Let us begin with the surface that the binder covers. It is a patch of helix and loop where greasy side chains lie beside several acids, a few histidines and some arginines. It belongs to a bacterial protein annotated only as "Signal peptide prediction", and the sequence may be one domain of it. Our binder is a nanobody, which reaches the target with three loops, CDR1, CDR2 and CDR3. Every structure and every binding effect here is calculated; none has been measured in a laboratory.

Target sequence: MSKLIPLSRRILAYIWASPYTLLGVTIGLLLGGQFRWFEGVIEIHSRRIANLLEGLWVPAMALTLGHVVFGHDGDALEMTRVHERVHVRQYERWGPAFVPAYLIYWWLLQRRGQDGYRENPFEIEAYEADTPQWH
Starting binder sequence: QVQLQESGGGLVQAGGSLRLSCAASGSIPYITDTGWYRQAPGKQRELLASITGSGSTDYADSVKDRFTISRDNAKNTVYLQINSLKPEDTAVYYCNSGIFDPYYIYGAYWGQGTQVTVSS

Co-folded model of the target and the binder:
């Protein structure tokens, strides 16, 4: 619900998450992505990006890296937009530590016999904010 | 659990038409790319037509002017209209779809197949 954020705070958020954002832009360029700037986030899709997403350990409709969101196609980006924006805010809060924290939670959940993806606190936060269009 | 099922096959006389359906079930999934295939006895499975999530279509040259693929996202169903049927079209017809579940997890699924038999 923080739609009106001071410019200085937005700049700091981009800087804090920038290692992942730069990685995302690089991957998008290497995979021939179609780039779209929308509400402070770079949304990227292509056939090669779709293949990448299908090949992940958890094959995914969309994937967030900092302020970059990869989607299977344009519809996938639109359908997951609320969910993936929660991940963008998580990158803004945790900065470089986000991916390590996510993976530590994944590892801990797996050791308890639980689903590292579905029961990850970061994913639960994103699902709880999301109002899926197909509900 | 997501399941994919073909229907609409059967026995038809040469020159007739059938409309095959490929429907996804389970919690409301998002269907991405879908391909229709067929396999006649003793032959390799061949791709006939495909449709992307955005609606772009592609057809094998052998069926390009007789077959039409379409999708209805409200019903999570992909159709294959097969016209001017010939005895050579006799085969089991399969669909293969990429589907995202409500957790946004991708899976690729085959249906069990529907028999199309064209009598002369």
């Amino acid at each position: 619900m923080s739609k009106l954020i001071p410019l200085s705070r937005r700049i700091l958020a981009y800087i804090w998450a920038s290692p992942y954002t730069l990685l995302g832009v690089t991957i998008g360029l290497l995979l021939g992505g179609q780039f779209r700037w929308f509400e402070g986030v770079i949304e990227i899709h292509s056939r090669r990006i779709a293949n990448l997403l299908e090949g992940l350990w958890v094959p995914a409709m969309a994937l967030t890296l900092g302020h970059v969101v990869f989607g299977h196609d344009g519809d996938a980006l639109e359908m997951t937009r609320v969910h993936e924006r929660v991940h963008v805010r998580q990158y803004e809060r945790w900065g470089p530590a986000f991916v390590p924290a996510y993976l530590i939670y994944w590892w801990l959940l797996q050791r308890r016999g639980q689903d590292g993806y579905r029961e990850n606190p970061f994913e639960i936060e994103a699902y709880e904010a999301d109002t899926p269009q197909w509900h | 659990q997501v399941q994919l099922q073909e229907s609409g096959g059967g026995l038809v006389q040469a020159g007739g038409s059938l409309r095959l359906s490929c429907a996804a079930s389970g919690s409301i999934p998002y269907i991405t790319d879908t391909g229709w295939y067929r396999q006649a006895p003793g032959k390799q499975r061949e791709l006939l037509a495909s449709i992307t999530g955005s609606g772009s279509t592609d057809y094998a040259d052998s069926v390009k002017d007789r077959f039409t693929i379409s999708r209805d996202n409200a019903k999570n169903t992909v159709y294959l209209q097969i016209n001017s049927l010939k005895p050579e079209d006799t085969a089991v017809y399969y669909c293969n779809s990429g589907i995202f579940d409500p957790y946004y997890i991708y899976g690729a699924y085959w249906g069990q197949g529907t028999q199309v038999t064209v009598s002369s």

Both chains are numbered straight through from their first residue. In the starting design, binder Y30 in CDR1 packs against target M61, D75 and M79 and hydrogen-bonds to D73. In CDR3, binder F100 rests on target A60, M61 and H72, Y104 packs among M61, T80, H83 and W134, and Y106 covers E54 and P59. Binder D101 pairs its negative charge with target R118. Each candidate below changes the best design so far, and we ask each time what the prediction says.

Start in CDR3, where binder I105 packs on target V58 and Y117. I would like to ask, if you don't mind, whether I105→H is bad news for the binding of the binder.

Result: Yes, the prediction is very bad news, and the starting design stays in place. The modelled complex has no trustworthy arrangement, so new contacts cannot be read. Perhaps the more polar histidine suits the greasy side of V58 less well.

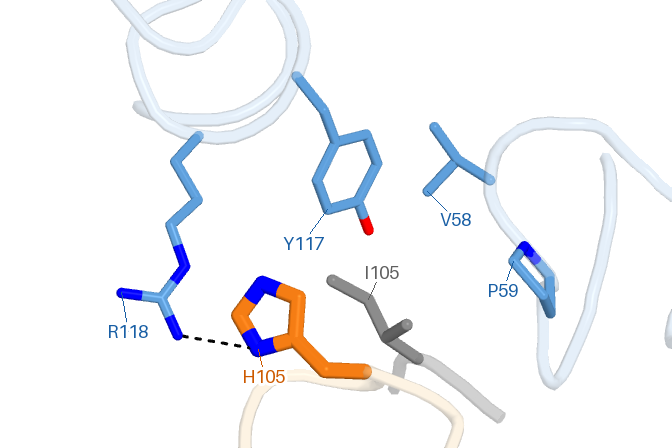
Close-up of I105→H, with the old side chain gray, the new one orange and target residues V58, P59, Y117 and R118 blue. Dashes in these pictures mark polar contacts in a single prediction; a bond that most other predictions lack is treated as absent in the text.

Now take three swaps together: T52→W + G53→N + I105→E. In CDR2, binder T52 only grazes target R47, and G53 has no lasting contact. Binder I105 still packs on V58 and Y117. What does this combination do to the strength of the complex?

Result: It weakens it, by prediction, and the swaps are not kept. The placement is too uncertain to show what the new side chains do. Nor can we tell which of the three is responsible.

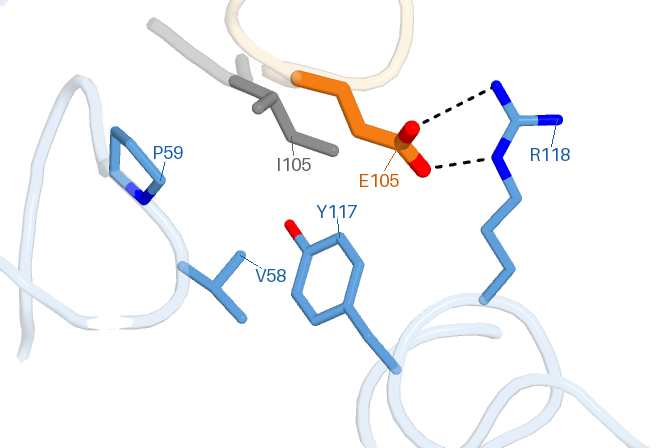
Close-up of I105→E, one of the three swaps, with target residues V58, P59, Y117 and R118.

Let us try one of those swaps by itself. Binder T52 is a small residue at the edge of target R47. Statement: T52→W would impair recognition of the target. True?

Result: True, recognition is predicted to be impaired, though not drastically. The starting design remains the best design so far. No reliable contact for W52 emerges, and the contacts of the old threonine are too slight to explain the loss.

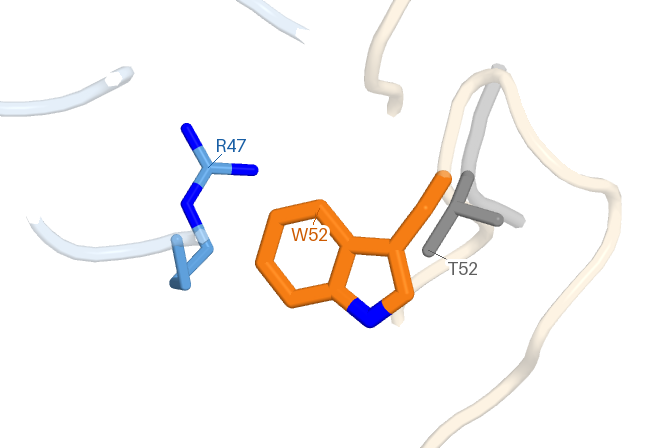
Close-up of T52→W beside target residue R47.

The next candidate combines P29→Y + T52→W + I105→E. Binder P29, in CDR1, has no steady partner on the target; T52 and I105 touch what they touched before. Weaker or stronger: the binder with these three swaps?

Result: Stronger, the prediction says, and all three swaps are carried forward. Binder Y29 packs on target M61 and M79 and hydrogen-bonds to the backbone of M79. W52 now packs on R47, and E105 forms a salt bridge with R118. The whole pose shifts too: binder Y30 gains H72 and A76 but loses its packing on D75, F100 leaves H72, and D33 comes close to E54, acid facing acid. A likely reason is that the new side chains offer contacts that suit their neighbors, but the credit belongs to the group.

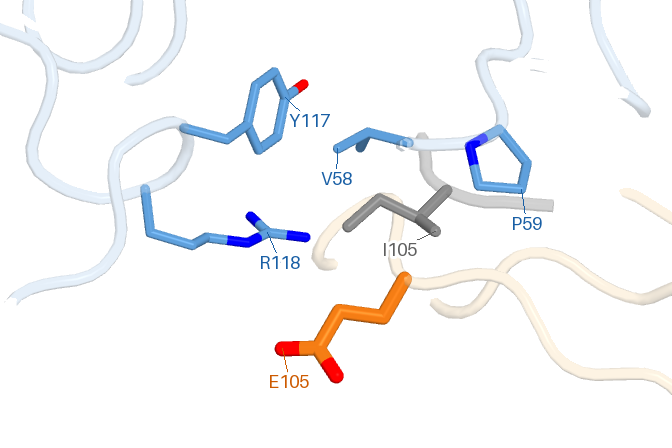
Close-up of I105→E, one of the three swaps, with target residues V58, P59, Y117 and R118.

Stay with the new tyrosine. Binder Y29 packs on target M61 and M79 and bonds to the backbone of M79. I would like to ask, if you don't mind, whether Y29→E is bad news for the binding of the binder.

Result: Yes, and the predicted loss is large, so Y29 stays. No dependable pose is left to inspect. The inference is simple: a charged glutamate is a poor replacement for an aromatic ring beside two methionines.

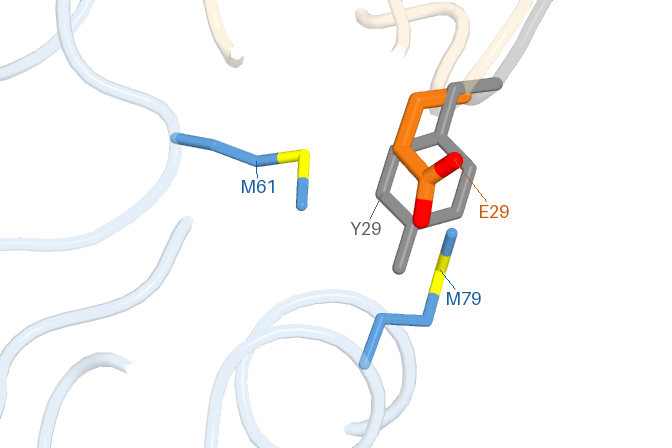
Close-up of Y29→E near target residues M61 and M79.

One step along CDR1 sits binder Y30. It packs on target M61, H72, D73, A76 and M79, and hydrogen-bonds to D73. Arginine would bring a positive charge close to target acids. What does Y30→R do to the strength of the complex?

Result: It weakens it greatly, according to the prediction, and Y30 is retained. The arginine's own contacts remain unknown, because the complex is not placed with confidence. Attraction to the acids probably does not make up for the lost aromatic ring.

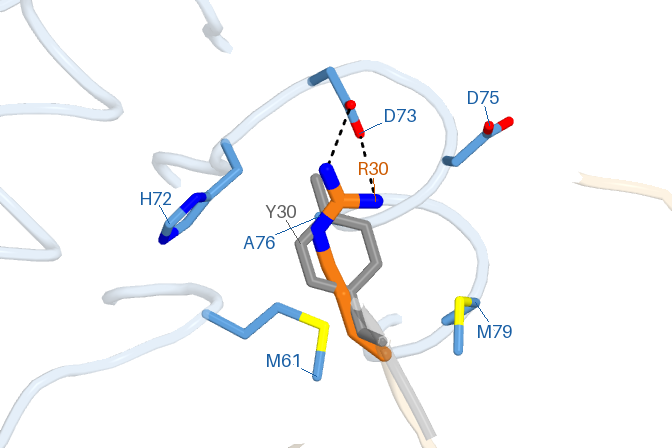
Close-up of Y30→R, with target residues M61, H72, D73, D75, A76 and M79.

Binder T32, also in CDR1, now hydrogen-bonds to target E54 and packs on H72. Isoleucine is greasy and somewhat larger. Statement: T32→I would impair recognition of the target. True?

Result: True, recognition is expected to be severely impaired, and T32 stays. The modelling offers no firm view of I32. Isoleucine has no side-chain group that could keep the hydrogen bond to E54, which may be part of the cost.

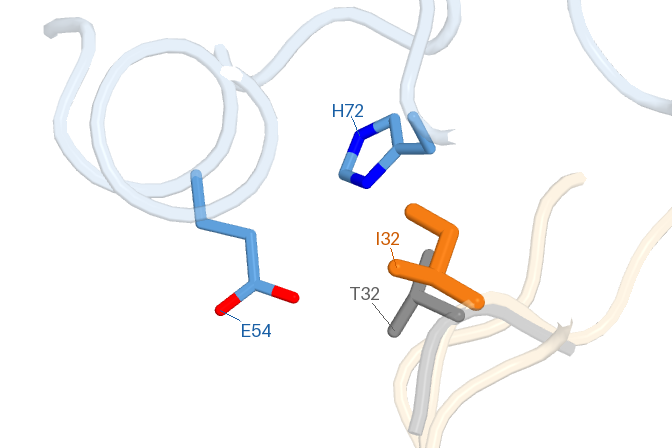
Close-up of T32→I near target residues E54 and H72.

Return to binder Y30, with the same packing on M61, H72, D73, A76 and M79 and the same bond to D73. This time the replacement is small, polar and uncharged. Weaker or stronger: the binder with Y30→N?

Result: Weaker by far, in the prediction, so the tyrosine is kept once more. The position of N30 against the target cannot be trusted. Asparagine can hydrogen-bond, but it has no ring to cover this mixed patch, and that is the likeliest difficulty.

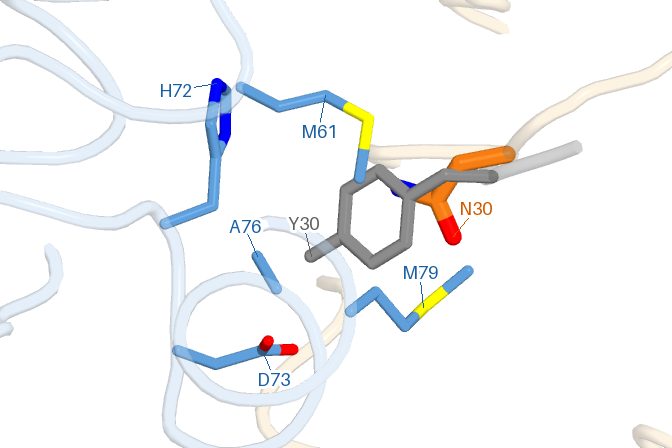
Close-up of Y30→N, laid onto the earlier design's pose, with target residues M61, H72, D73, A76 and M79.

Move to CDR2, where binder G53 just brushes target D73. Glycine has no side chain to extend toward it. I would like to ask, if you don't mind, whether G53→N is bad news for the binding of the binder.

Result: No, it is good news, as far as prediction goes, and N53 joins the best design so far. The asparagine hydrogen-bonds to target D73 and D75. It seems to help that a polar side chain now meets these acids where there was none before.

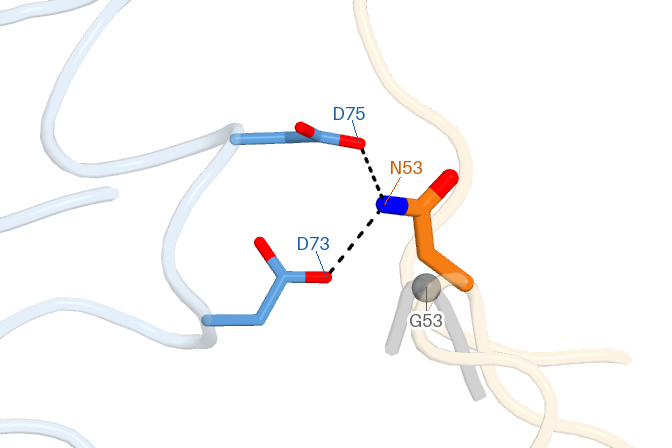
Close-up of G53→N with target residues D73 and D75.

Binder T32 still bonds to target E54 and packs on H72. Glutamine, unlike isoleucine, is polar and can hydrogen-bond, but it is longer than threonine. What does T32→Q do to the strength of the complex?

Result: It weakens it heavily, the calculation suggests, and T32 remains. Where Q32 would settle is unclear. Since a polar replacement also fails in prediction, size may matter here: both glutamine and isoleucine are bulkier than threonine.

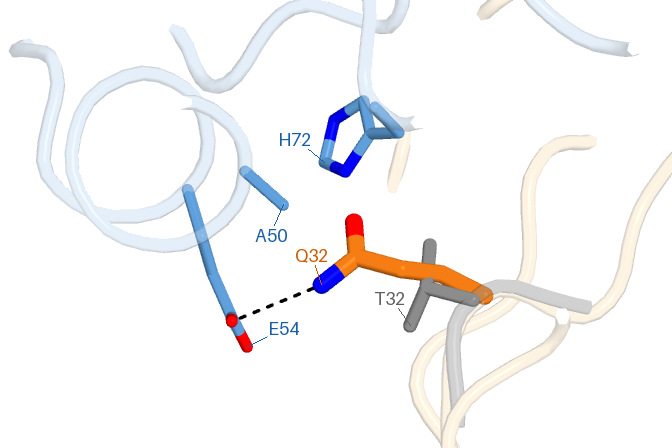
Close-up of T32→Q with target residues A50, E54 and H72.

Here is another group: S27→G + Y104→K + Y106→W. Binder S27, in CDR1, has no steady contact. In CDR3, Y104 packs on target M61, H83 and Y127 and hydrogen-bonds to D130, while Y106 packs on E54 and P59. Statement: these swaps would impair recognition of the target. True?

Result: True, and the predicted damage is large; none of the three is kept. There is no credible pose from which to read new contacts. Lysine cannot replace the aromatic packing of Y104, which may contribute, but the group does not let us divide the blame.

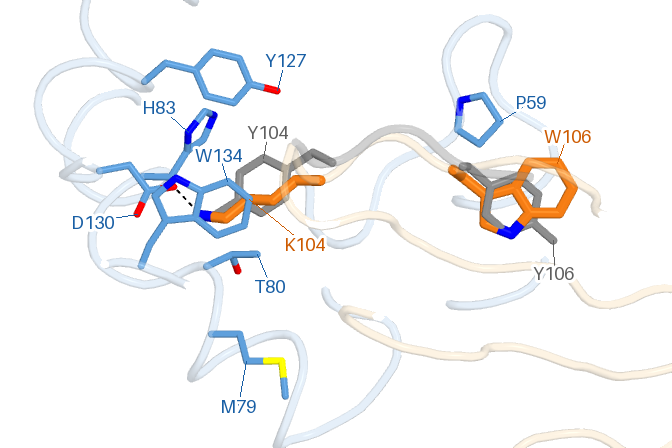
Close-up of Y104→K and Y106→W, with target residues P59, M79, T80, H83, Y127, D130 and W134.

Next come Y30→S + S56→D + F100→K. Binder Y30 has its familiar packing on M61, H72, D73, A76 and M79, plus the bond to D73. In CDR2, S56 scarcely meets target R47. In CDR3, F100 packs on P59, A60 and M61. Weaker or stronger: the binder with all three swaps?

Result: Much weaker, by prediction, and the best design so far is unchanged. The contacts of the new residues cannot be resolved. Two aromatic rings vanish from the interface at once, a plausible cause, though the separate effects stay hidden.

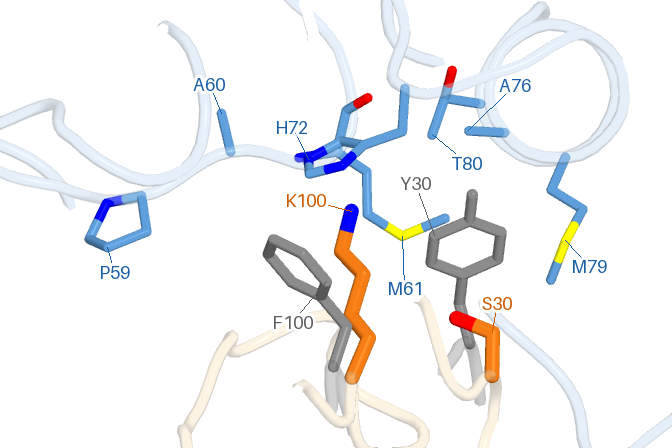
Close-up of Y30→S and F100→K, laid onto the earlier design's pose, with target residues P59, A60, M61, H72, A76, M79 and T80.

Now consider binder Y106 alone. It lies at the far end of CDR3 and packs on target E54 and P59. Threonine keeps a hydroxyl but loses the ring. I would like to ask, if you don't mind, whether Y106→T is bad news for the binding of the binder.

Result: Yes, very bad news in the prediction, and Y106 stays. Nothing certain can be said about how T106 would sit. Threonine is probably too small to cover what the tyrosine covered.

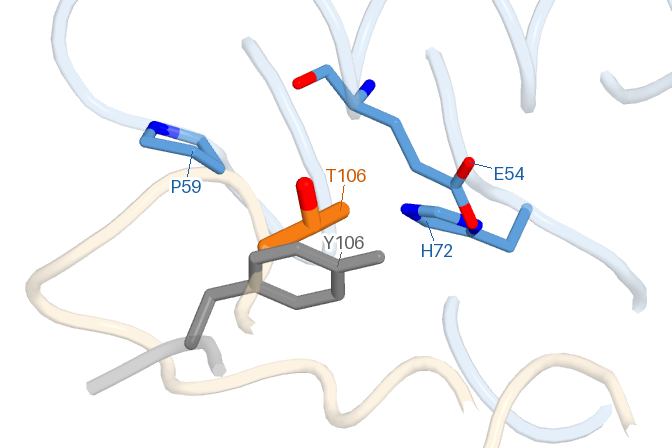
Close-up of Y106→T, laid onto the earlier design's pose, with target residues E54, P59 and H72.

An earlier swap returns, now in a binder that carries N53. Binder Y30 still packs on M61, H72, D73, A76 and M79 and bonds to D73. What does Y30→R do to the strength of the complex in this setting?

Result: It weakens it by a large margin, again as a prediction, and the swap is dropped. R30 has no settled place in the modelled interface. Here too, a positive charge appears unable to stand in for the aromatic ring.

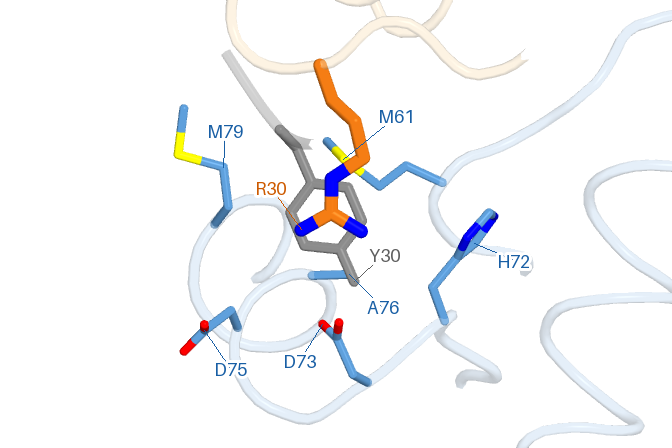
Close-up of Y30→R in the binder carrying N53, with target residues M61, H72, D73, D75, A76 and M79.

Consider S27→G + F100→Q + P102→K. Binder S27 has no lasting partner. F100 packs on target P59, A60 and M61, and P102 packs on W134. Statement: this combination would impair recognition of the target. True?

Result: True, recognition is predicted to suffer badly, and the three swaps are set aside. The complex is too poorly defined to show replacement contacts. Polar side chains may suit these greasy neighbors less well, but no single swap can be blamed.

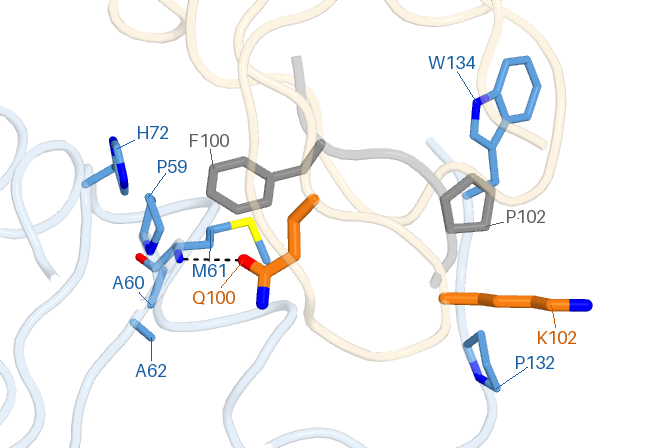
Close-up of F100→Q and P102→K, with target residues P59, A60, M61, A62, H72, P132 and W134.

Look again at binder D33 in CDR1. It sits close to target E54, and both are negatively charged. Arginine would reverse the charge on the binder's side. Weaker or stronger: the binder with D33→R?

Result: Stronger, in the prediction, and R33 is carried forward. It packs on target E54 and forms a salt bridge with it, while binder S56 gains a hydrogen bond to R47. Replacing a repulsion with an attraction is the likely benefit.

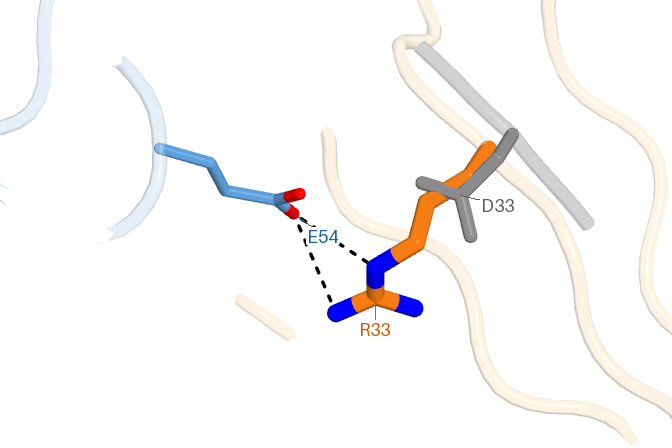
Close-up of D33→R beside target residue E54.

With R33 in place, we can ask about its neighborhood once more. Binder Y30 keeps its packing on M61, H72, D73, A76 and M79 and its bond to D73. I would like to ask, if you don't mind, whether Y30→R is bad news for the binding of the binder now.

Result: Yes, the predicted loss is again large, and Y30 remains. The calculation finds no convincing position for R30. The best inference is still the missing aromatic ring, whose loss is costly in every background tried.

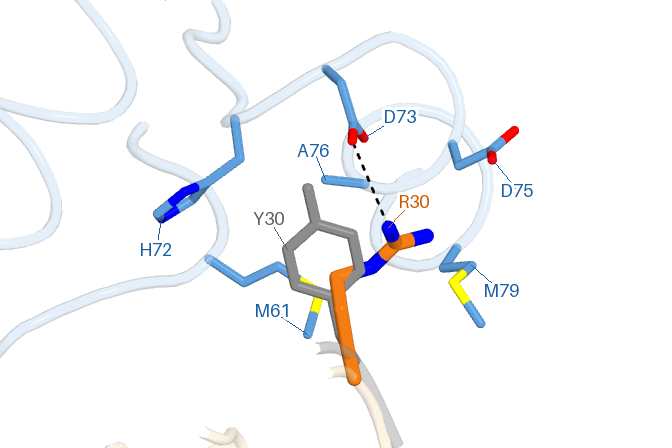
Close-up of Y30→R in the binder carrying R33, with target residues M61, H72, D73, D75, A76 and M79.

Finally for this stretch of CDR3, binder E105 packs on target R118 and forms a salt bridge with it. Aspartate carries the same charge on a shorter side chain. What does E105→D do to the strength of the complex?

Result: Nothing notable, by prediction, so E105 is kept. D105 holds the salt bridge but no longer packs on R118. Elsewhere, binder Y103 gains packing on W134 and Y104 loses its packing on T80. The preserved charge probably explains why so little changes.

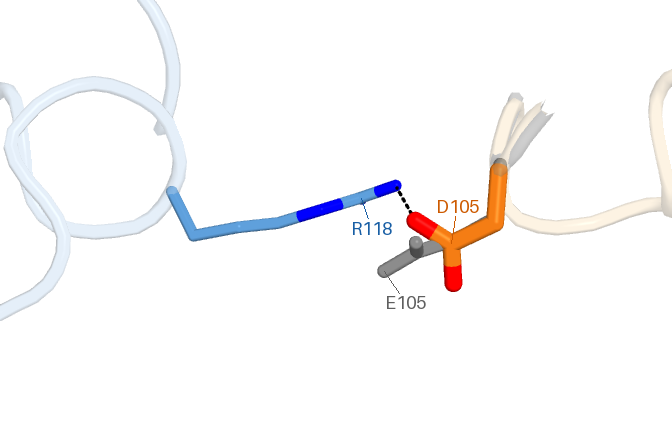
Close-up of E105→D beside target residue R118.

The overall best is therefore the binder with P29→Y, D33→R, T52→W, G53→N and I105→E, predicted to bind far better than the starting design.

Final binder sequence: QVQLQESGGGLVQAGGSLRLSCAASGSIYYITRTGWYRQAPGKQRELLASIWNSGSTDYADSVKDRFTISRDNAKNTVYLQINSLKPEDTAVYYCNSGIFDPYYEYGAYWGQGTQVTVSS

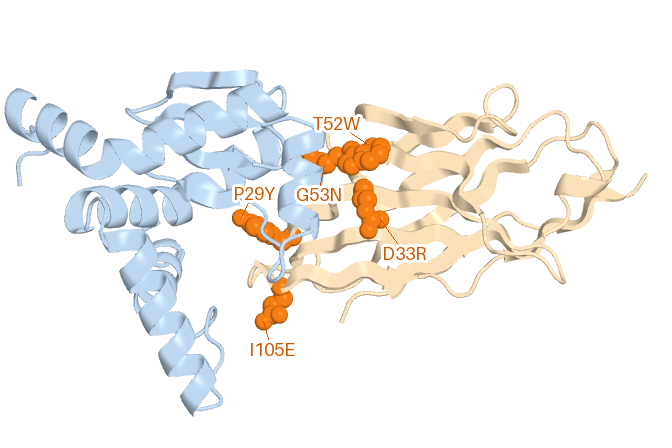
The whole final complex, with the target pale blue, the binder pale orange and the side chains that differ from the start shown as orange spheres.

What, then, does this target want from a binder? At position 30, the predictions favor tyrosine, which packs across target M61, H72, D73, A76 and M79; arginine fails in three backgrounds, asparagine fails alone, and serine fails within a group. Beside it, Y29 suits M61 and M79, and glutamate there is to be avoided. At position 32, they favor a small threonine that can bond to E54, over bulkier isoleucine or glutamine.

Charge matters where it meets its opposite. The predictions favor arginine at 33, facing target E54, and an acid at 105, facing R118, where glutamate and aspartate come out about equal. That acid first succeeds alongside Y29 and W52, however, and an earlier group containing it fails. At 53, asparagine is favored for its bonds to D73 and D75, again with Y29 already present. W52 packs on R47 in the final design, yet it is predicted to hurt when added alone to the start, so it depends on its company.

In CDR3, keep a large aromatic at 106 against E54 and P59: threonine fails there, and tryptophan is seen only in a losing group. Aromatic residues at 100 and 104 look worth keeping for their packing around M61, but their replacements were tried only in groups, so that advice is more tentative. The same caution applies to P102, S27 and S56. Above all, the predictions advise against giving up an aromatic ring in the center of this interface merely to gain a charge.